The target was YdeE, a putative transcriptional regulator from Granulicella aggregans; the sequence used may represent one domain of the protein.

Target sequence: MSYELNELPGMTVMGIHTRLSNAELNKLGDLWRRFHAMGDHKIVEARLNDMHCCVYCEYEGDHTQPYTVVIGCEVAEGTPAVEGMKAVRIEAGKFAVYKRPYERPNPVFATWEEIWATPSEDLDRSYQADFDRYGAAEGITVNVGVR

The starting design was a minibinder of 66 residues: MTLEEKRRLVREAAERGEEALKELARRAVEASRRGNTDARQLLGQFAYFEGYPDLIAEVEREVAAR

Here is the predicted structure of the unmutated complex.
Amino acid sequence: MSYELNELPGMTVMGIHTRLSNAELNKLGDLWRRFHAMGDHKIVEARLNDMHCCVYCEYEGDHTQPYTVVIGCEVAEGTPAVEGMKAVRIEAGKFAVYKRPYERPNPVFATWEEIWATPSEDLDRSYQADFDRYGAAEGITVNVGVR
Amino acid sequence: MTLEEKRRLVREAAERGEEALKELARRAVEASRRGNTDARQLLGQFAYFEGYPDLIAEVEREVAAR
Repeated sequence: MSYELNELPGMTVMGIHTRLSNAELNKLGDLWRRFHAMGDHKIVEARLNDMHCCVYCEYEGDHTQPYTVVIGCEVAEGTPAVEGMKAVRIEAGKFAVYKRPYERPNPVFATWEEIWATPSEDLDRSYQADFDRYGAAEGITVNVGVR
Repeated sequence: MTLEEKRRLVREAAERGEEALKELARRAVEASRRGNTDARQLLGQFAYFEGYPDLIAEVEREVAAR
């Protein structure tokens, strides 16, 4: 089973960040290590809830070119960015939503490998913003912006 | 070491048991503090790709407190 199409509300995420490409995925691992070592969701004092998100945004093109990653928490729109952090807006819109259980190894990366292998005819990605959401009792979601 | 080889190393330690996994994590943290790039990248495997964020965060704090 691949995904369900859903309309999602917009949200603003503030967190630590890096710029990377898929040739540099060790930078993603390093960003996650930093997030956990610094205190997870607790590093975002202005957070609206204790869930956290990994946001992929500011694409130079498709997933084969550089993009920005932000790991953090939802904040109110317009919240000033804390030093060392970036606030990004995910606009309301249509998403392909993949639901995954909490398990080891982390199923999220394998989900992204599936997404990258999916032809555009079957998944018309917008390359505006995508996000993984963690902390809900029912599991993880991977949310891919679509046209 | 490749990304996949690092992932396999963590999985093999986990199969041997929690003590082996913690020992691998501890050695990786210590080597990373000495500038070993492969060890630093291995910490990312624990944190994200293999899904042991609590373990690696705990070990990092323990080593830093010494």

The site comprised the target's helical residues Leu25, Asn26, Leu28, Gly29, Asp30, Trp32, Arg33, His36, Val108 and Phe109, strand residues Tyr56, Asp132 and Tyr134, and loop residues Arg104, Pro105 and Asn106. It therefore combined hydrophobic surface with charged and polar groups. The starting binder met it mainly through helix 3, the following loop and helix 4.

All structures and effects on binding were computed by modelling the complex, and none was measured. Each step applied one mutation to the baseline, the best design up to that point, and was compared with it.

## Step 1: Pro53Met

Pro53Met, in binder helix 4, reduced predicted binding. The proline had rested against the target's His36, whereas the methionine variant could not be placed reliably on the target. Proline offers a compact nonpolar ring and restrains the backbone near the start of a helix, and a long, flexible methionine may have lost either advantage. The mutation was not kept.

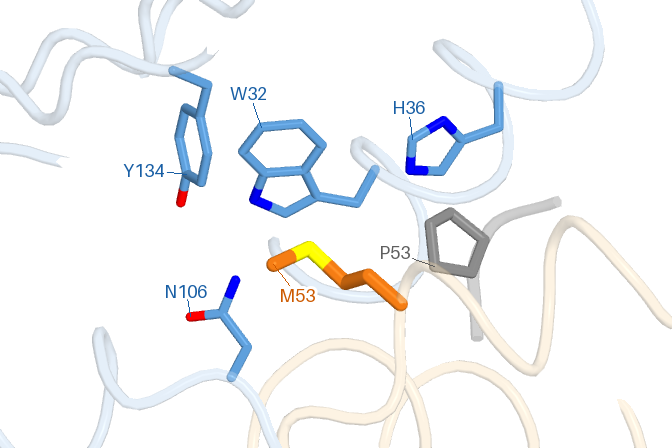
Pro53Met with target Trp32, His36, Asn106 and Tyr134, showing the old side chain in gray, the new one in orange and the target's residues in blue. The close-ups each come from a single predicted structure, whose polar contacts are dashed; the text follows the consensus of the predictions, so the two can differ.

## Step 2: Phe49Leu

With Phe49Leu in helix 3, the modelled interaction became much weaker. The binder's Phe49 had lain against target Phe109 and formed a backbone-to-backbone hydrogen bond with target Asn106. The variant had no dependable bound structure. Leucine is also hydrophobic, so the result suggested a need for the size or flat face of the aromatic ring, and phenylalanine stayed.

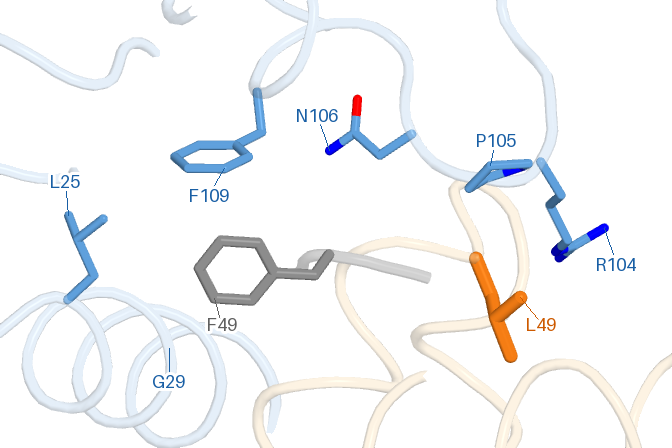
Phe49Leu, laid onto the earlier design's pose, with target residues including Asn106 and Phe109.

## Step 3: Ala57Glu

The Ala57Glu variant was expected to be a weaker binder than the baseline and was set aside. Ala57, in helix 4, had made no consistent contact with the target, and the position of the variant on the target was uncertain. The mutation added bulk and negative charge, but the contacts did not explain the loss.

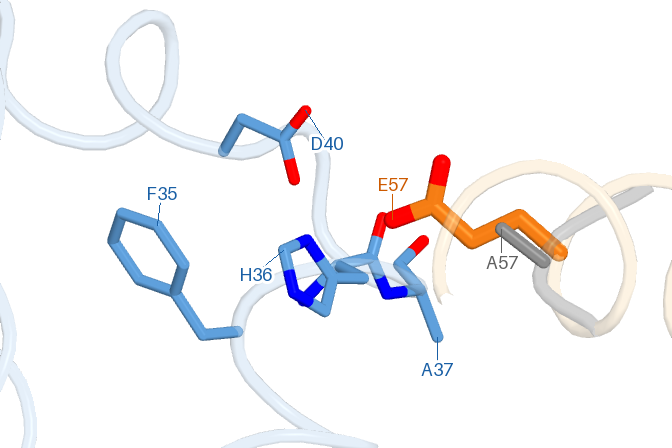
Ala57Glu, laid onto the earlier design's pose, with target Phe35, His36, Ala37 and Asp40.

## Step 4: Tyr52Phe

Predicted binding was far weaker after Tyr52Phe, in the loop between binder helices 3 and 4. The tyrosine had leaned on target Arg104, a common pairing of an aromatic ring with arginine. Phenylalanine preserved the ring, yet no reliable binding arrangement emerged. This implicated the hydroxyl group, although no hydrogen bond from it to the target had been identified. Tyrosine was retained.

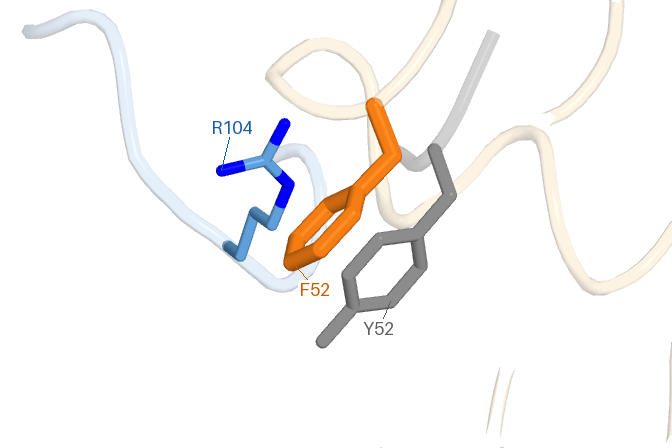
Tyr52Phe, laid onto the earlier design's pose, with target Arg104.

## Step 5: Ala47Ser

Ala47Ser greatly reduced predicted binding and was discarded. In helix 3, the alanine's methyl group had sat against target Arg33, whose side chain has a nonpolar stem. The serine variant could not be docked with confidence. A hydroxyl may have been costly to bury at this contact, and serine also favors helices less than alanine does.

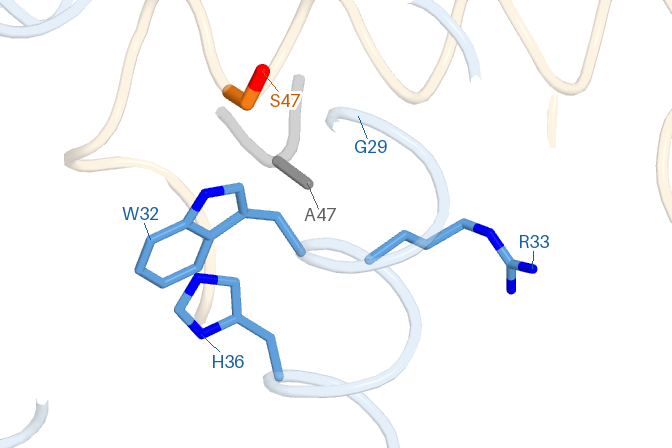
Ala47Ser, laid onto the earlier design's pose, with target Gly29, Trp32, Arg33 and His36.

## Step 6: Leu43His

The Leu43His variant scored far below the baseline in predicted binding. Leu43, one turn before Ala47 in helix 3, had also pressed against target Arg33, and with histidine the bound arrangement was unresolved. A polar, rigid ring probably covered the arginine's stem less well than an aliphatic side chain. Leucine remained in place.

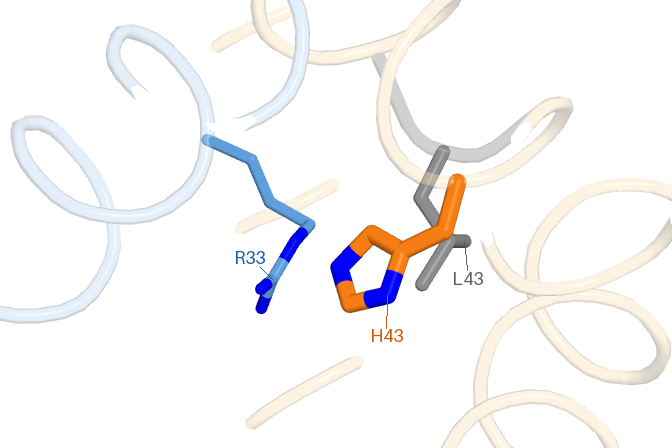
Leu43His, laid onto the earlier design's pose, with target Arg33.

## Step 7: Tyr48Thr

Tyr48Thr made the modelled interaction much weaker and was rejected. This helix 3 tyrosine had contacted target Leu28, Trp32 and Phe109, with a backbone hydrogen bond to target Asn106, and so linked separate parts of the site. The variant gave no trustworthy placement. Threonine was presumably too short to span that hydrophobic surface.

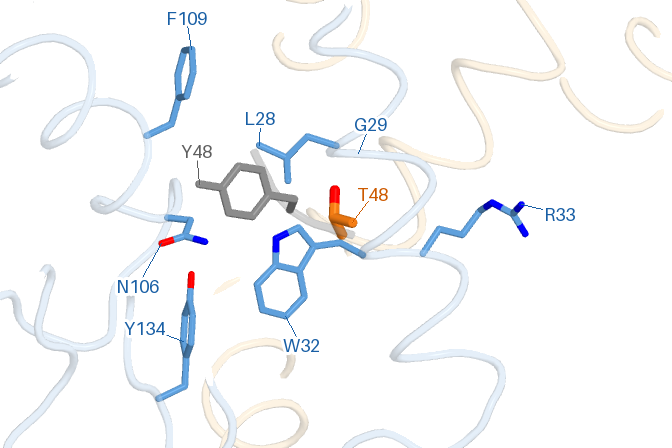
Tyr48Thr, laid onto the earlier design's pose, with target residues including Leu28, Trp32, Asn106 and Phe109.

## Step 8: Glu50Tyr

Glu50Tyr, at the end of helix 3, lowered predicted binding sharply. The glutamate had only grazed target Arg104, Pro105 and Asn106, and the tyrosine variant's contacts could not be established. Losing a negative charge near the arginine or crowding the target loop could have been responsible, but such light contacts did not settle the cause. Glutamate was kept.

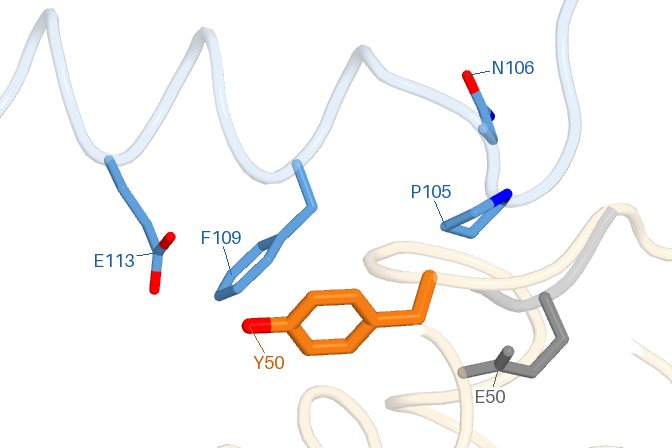
Glu50Tyr with target Pro105, Asn106, Phe109 and Glu113.

## Step 9: Arg7Gln

The binder carrying Arg7Gln in helix 1 was expected to be much weaker, so the baseline stood. Arg7 had made only marginal contact with target Phe109, and the variant had no well-defined position on the target. Glutamine is shorter and uncharged, but the original contact was too slight to account for so large an effect.

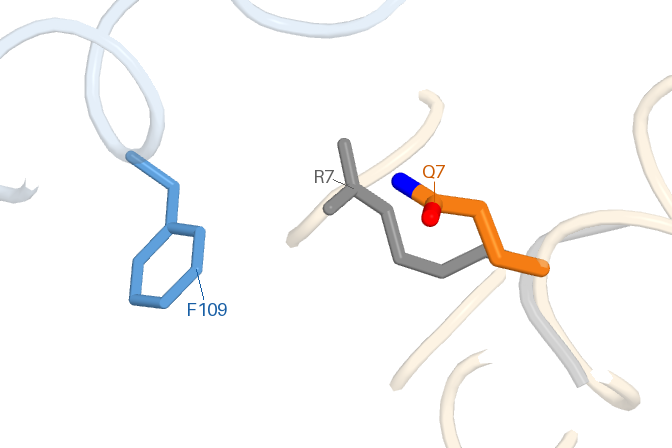
Arg7Gln, laid onto the earlier design's pose, with target Phe109.

## Step 10: Pro53Val

Pro53Val left predicted binding far weaker and was dropped. Valine is close to proline in size and might have replaced its contact with target His36, but the modelled complex was unreliable. Together with the methionine result, this suggested that the proline's ring shape or backbone restraint mattered more at the start of helix 4 than nonpolar character alone.

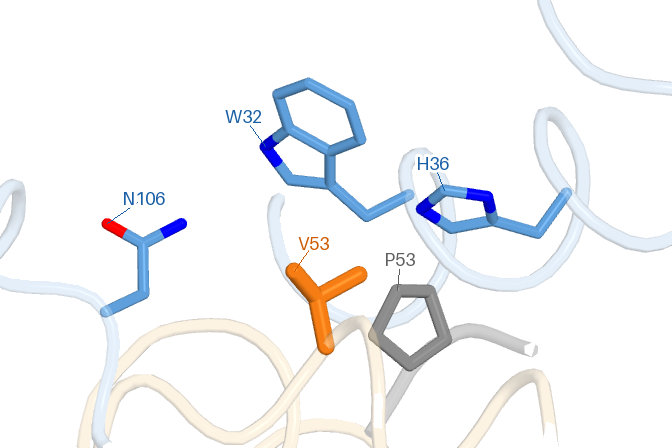
Pro53Val with target Trp32, His36 and Asn106.

## Step 11: Arg7Lys

Arg7Lys also scored far below the baseline in modelled binding and was not adopted. Lysine preserved the positive charge in helix 1, near target Phe109, but again no secure placement was found. Charge alone was thus insufficient. Both substitutions at this position removed arginine's flat guanidinium group, which may have been needed at the interface or within the binder.

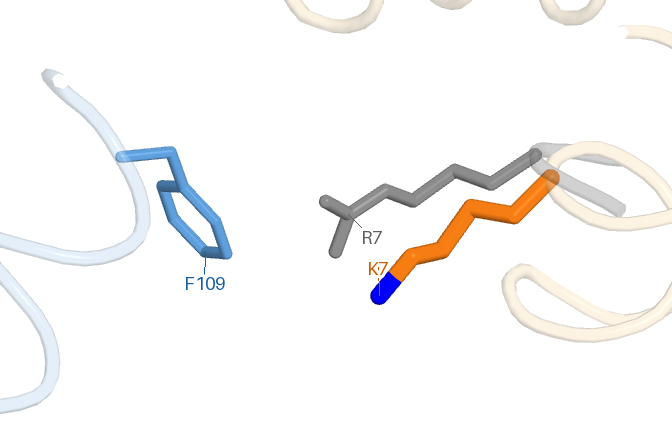
Arg7Lys, laid onto the earlier design's pose, with target Phe109.

## Step 12: Tyr48Leu

Predicted binding fell steeply with Tyr48Leu, and tyrosine was again retained. No dependable structure showed whether leucine preserved the helix 3 contacts with target Leu28, Trp32 and Phe109. Since neither threonine nor the larger, more hydrophobic leucine sufficed, this patch appeared to need the reach and broad face of the tyrosine ring.

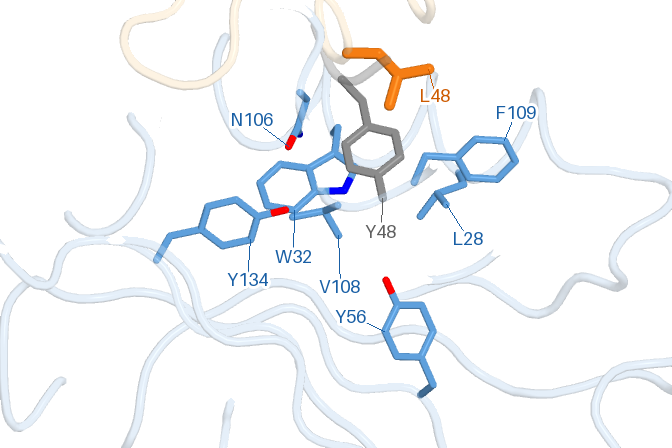
Tyr48Leu, laid onto the earlier design's pose, with target residues including Leu28, Trp32, Asn106 and Phe109.

## Step 13: Gln41Asp

Gln41Asp, in helix 3, greatly improved predicted binding. Both the old glutamine and the new aspartate lay against target Asn26, so the contacts alone did not explain the gain. The shorter side chain has less freedom to lose on binding, and its carboxylate is a plausible partner for an asparagine amide. This variant became the baseline.

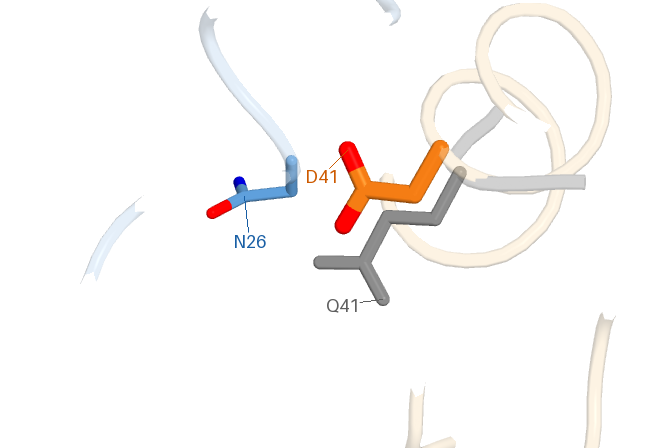
Gln41Asp with target Asn26.

## Step 14: Ser32Asp

Adding Ser32Asp to the Asp41 baseline made the modelled interaction much stronger. Ser32, in binder helix 2, had no persistent target contact, whereas the aspartate formed a salt bridge with target Arg33. Elsewhere, binder Arg7 gained a contact with target Pro105. The gain probably came from giving Arg33 a second acidic partner alongside binder Glu60, while Leu43 and Ala47 supplied nonpolar contact. Both aspartates were carried forward.

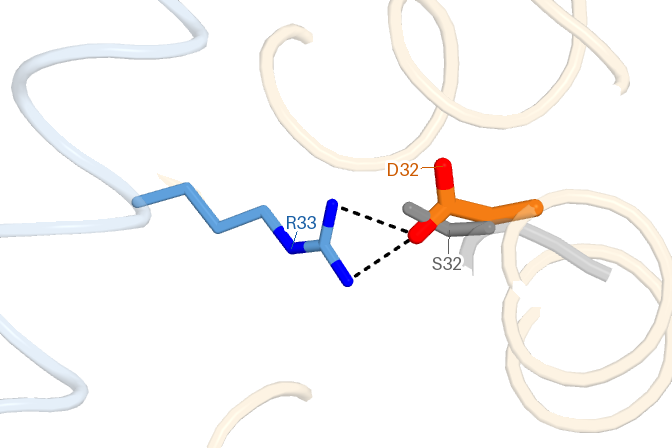
Ser32Asp with target Arg33.

## Step 15: Phe49Leu

On the baseline with both aspartates, Phe49Leu strongly reduced predicted binding. Leucine still touched target Phe109, but the backbone hydrogen bond to target Asn106 disappeared. Binder Tyr48 picked up contact with Phe109, while the binder lost its Arg7 contact with target Pro105 and its Arg40 contact with target Asp30.

A side-chain change thus affected a backbone bond, which suggested that the aromatic ring helped seat the end of helix 3 against the target loop. This agreed with step 2, and phenylalanine was kept.

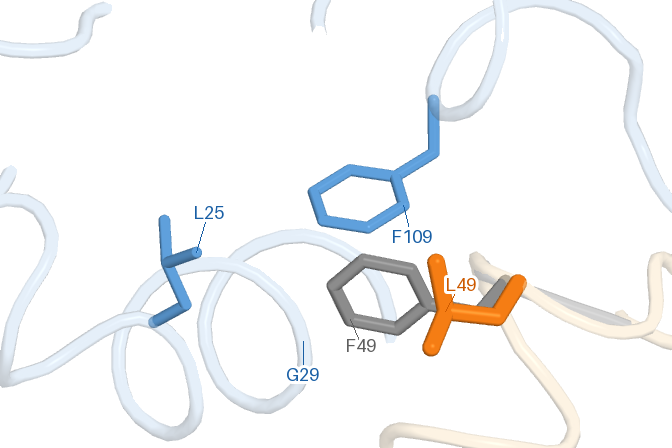
Phe49Leu with target Leu25, Gly29 and Phe109.

## Step 16: Pro53Met

Pro53Met, applied to the same baseline, gave a design expected to be a far weaker binder. Methionine contacted target Trp32 in place of His36, and the binder shifted on the target. Binder Glu18 gained a salt bridge with target Arg104, and binder Tyr48 gained contacts with target Leu25 and Phe109. However, binder Arg7, Arg40 and Asp41 lost their respective contacts with target Pro105, Asp30 and Asn26.

The new contacts evidently did not compensate. As in steps 1 and 10, proline appeared to help hold the binder in its preferred arrangement, and it was retained.

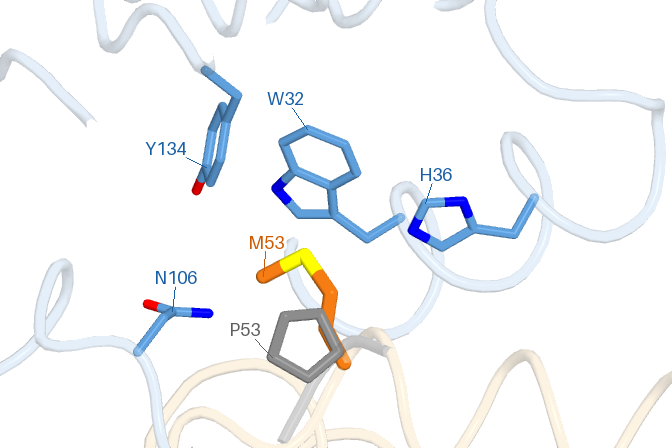
Pro53Met, with the old binder laid onto the new pose, beside target Trp32, His36, Asn106 and Tyr134.

## Final design and requirements of the site

The best design was that of step 14, carrying Ser32Asp and Gln41Asp. Its predicted binding was far stronger than that of the starting design, and its interface was modelled with confidence.

Final sequence: MTLEEKRRLVREAAERGEEALKELARRAVEADRRGNTDARDLLGQFAYFEGYPDLIAEVEREVAAR

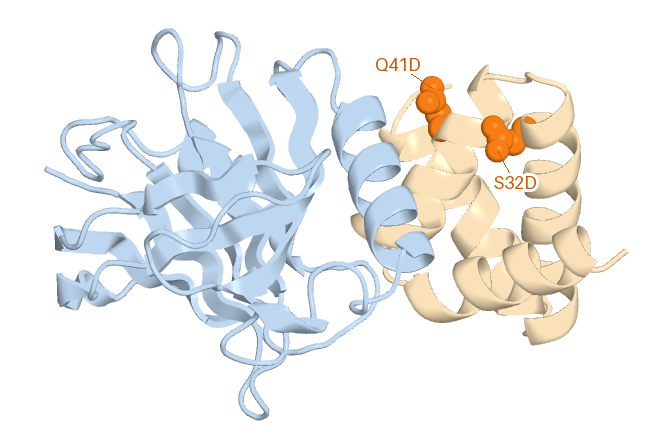
The whole final complex, with the target in pale blue, the binder in pale orange and the changed side chains, Asp32 and Asp41, as orange spheres.

The predictions favored an aromatic core, with binder Tyr48 against target Leu28 and Trp32, Phe49 against target Phe109, and Tyr52 against target Arg104. Backbone hydrogen bonds ran from binder positions 48 and 49 to target Asn106, and from Gly51 to target Arg104. Proline was preferred at position 53, beside target His36, and arginine at position 7, beside target Pro105. Binder Leu3 and Arg40, which were not varied, contacted target Phe109 and Asp30, respectively.

Target Arg33 was best served by nonpolar contact from binder Leu43 and Ala47 together with salt bridges from Asp32 and Glu60. Target Asn26 favored the short, acidic Asp41, which hydrogen-bonded to it in the final model.

The predictions argued against smaller, nonaromatic side chains at binder positions 48 and 49, polar ones at 43 and 47, removal of the Tyr52 hydroxyl, and replacement of Pro53 or Arg7. Tyrosine at 50 and glutamate at 57 were also disfavored. Acidic residues improved predicted binding where they met a suitable partner on the target, so the models favored placing them opposite Arg33 and Asn26 while leaving the aromatic core intact.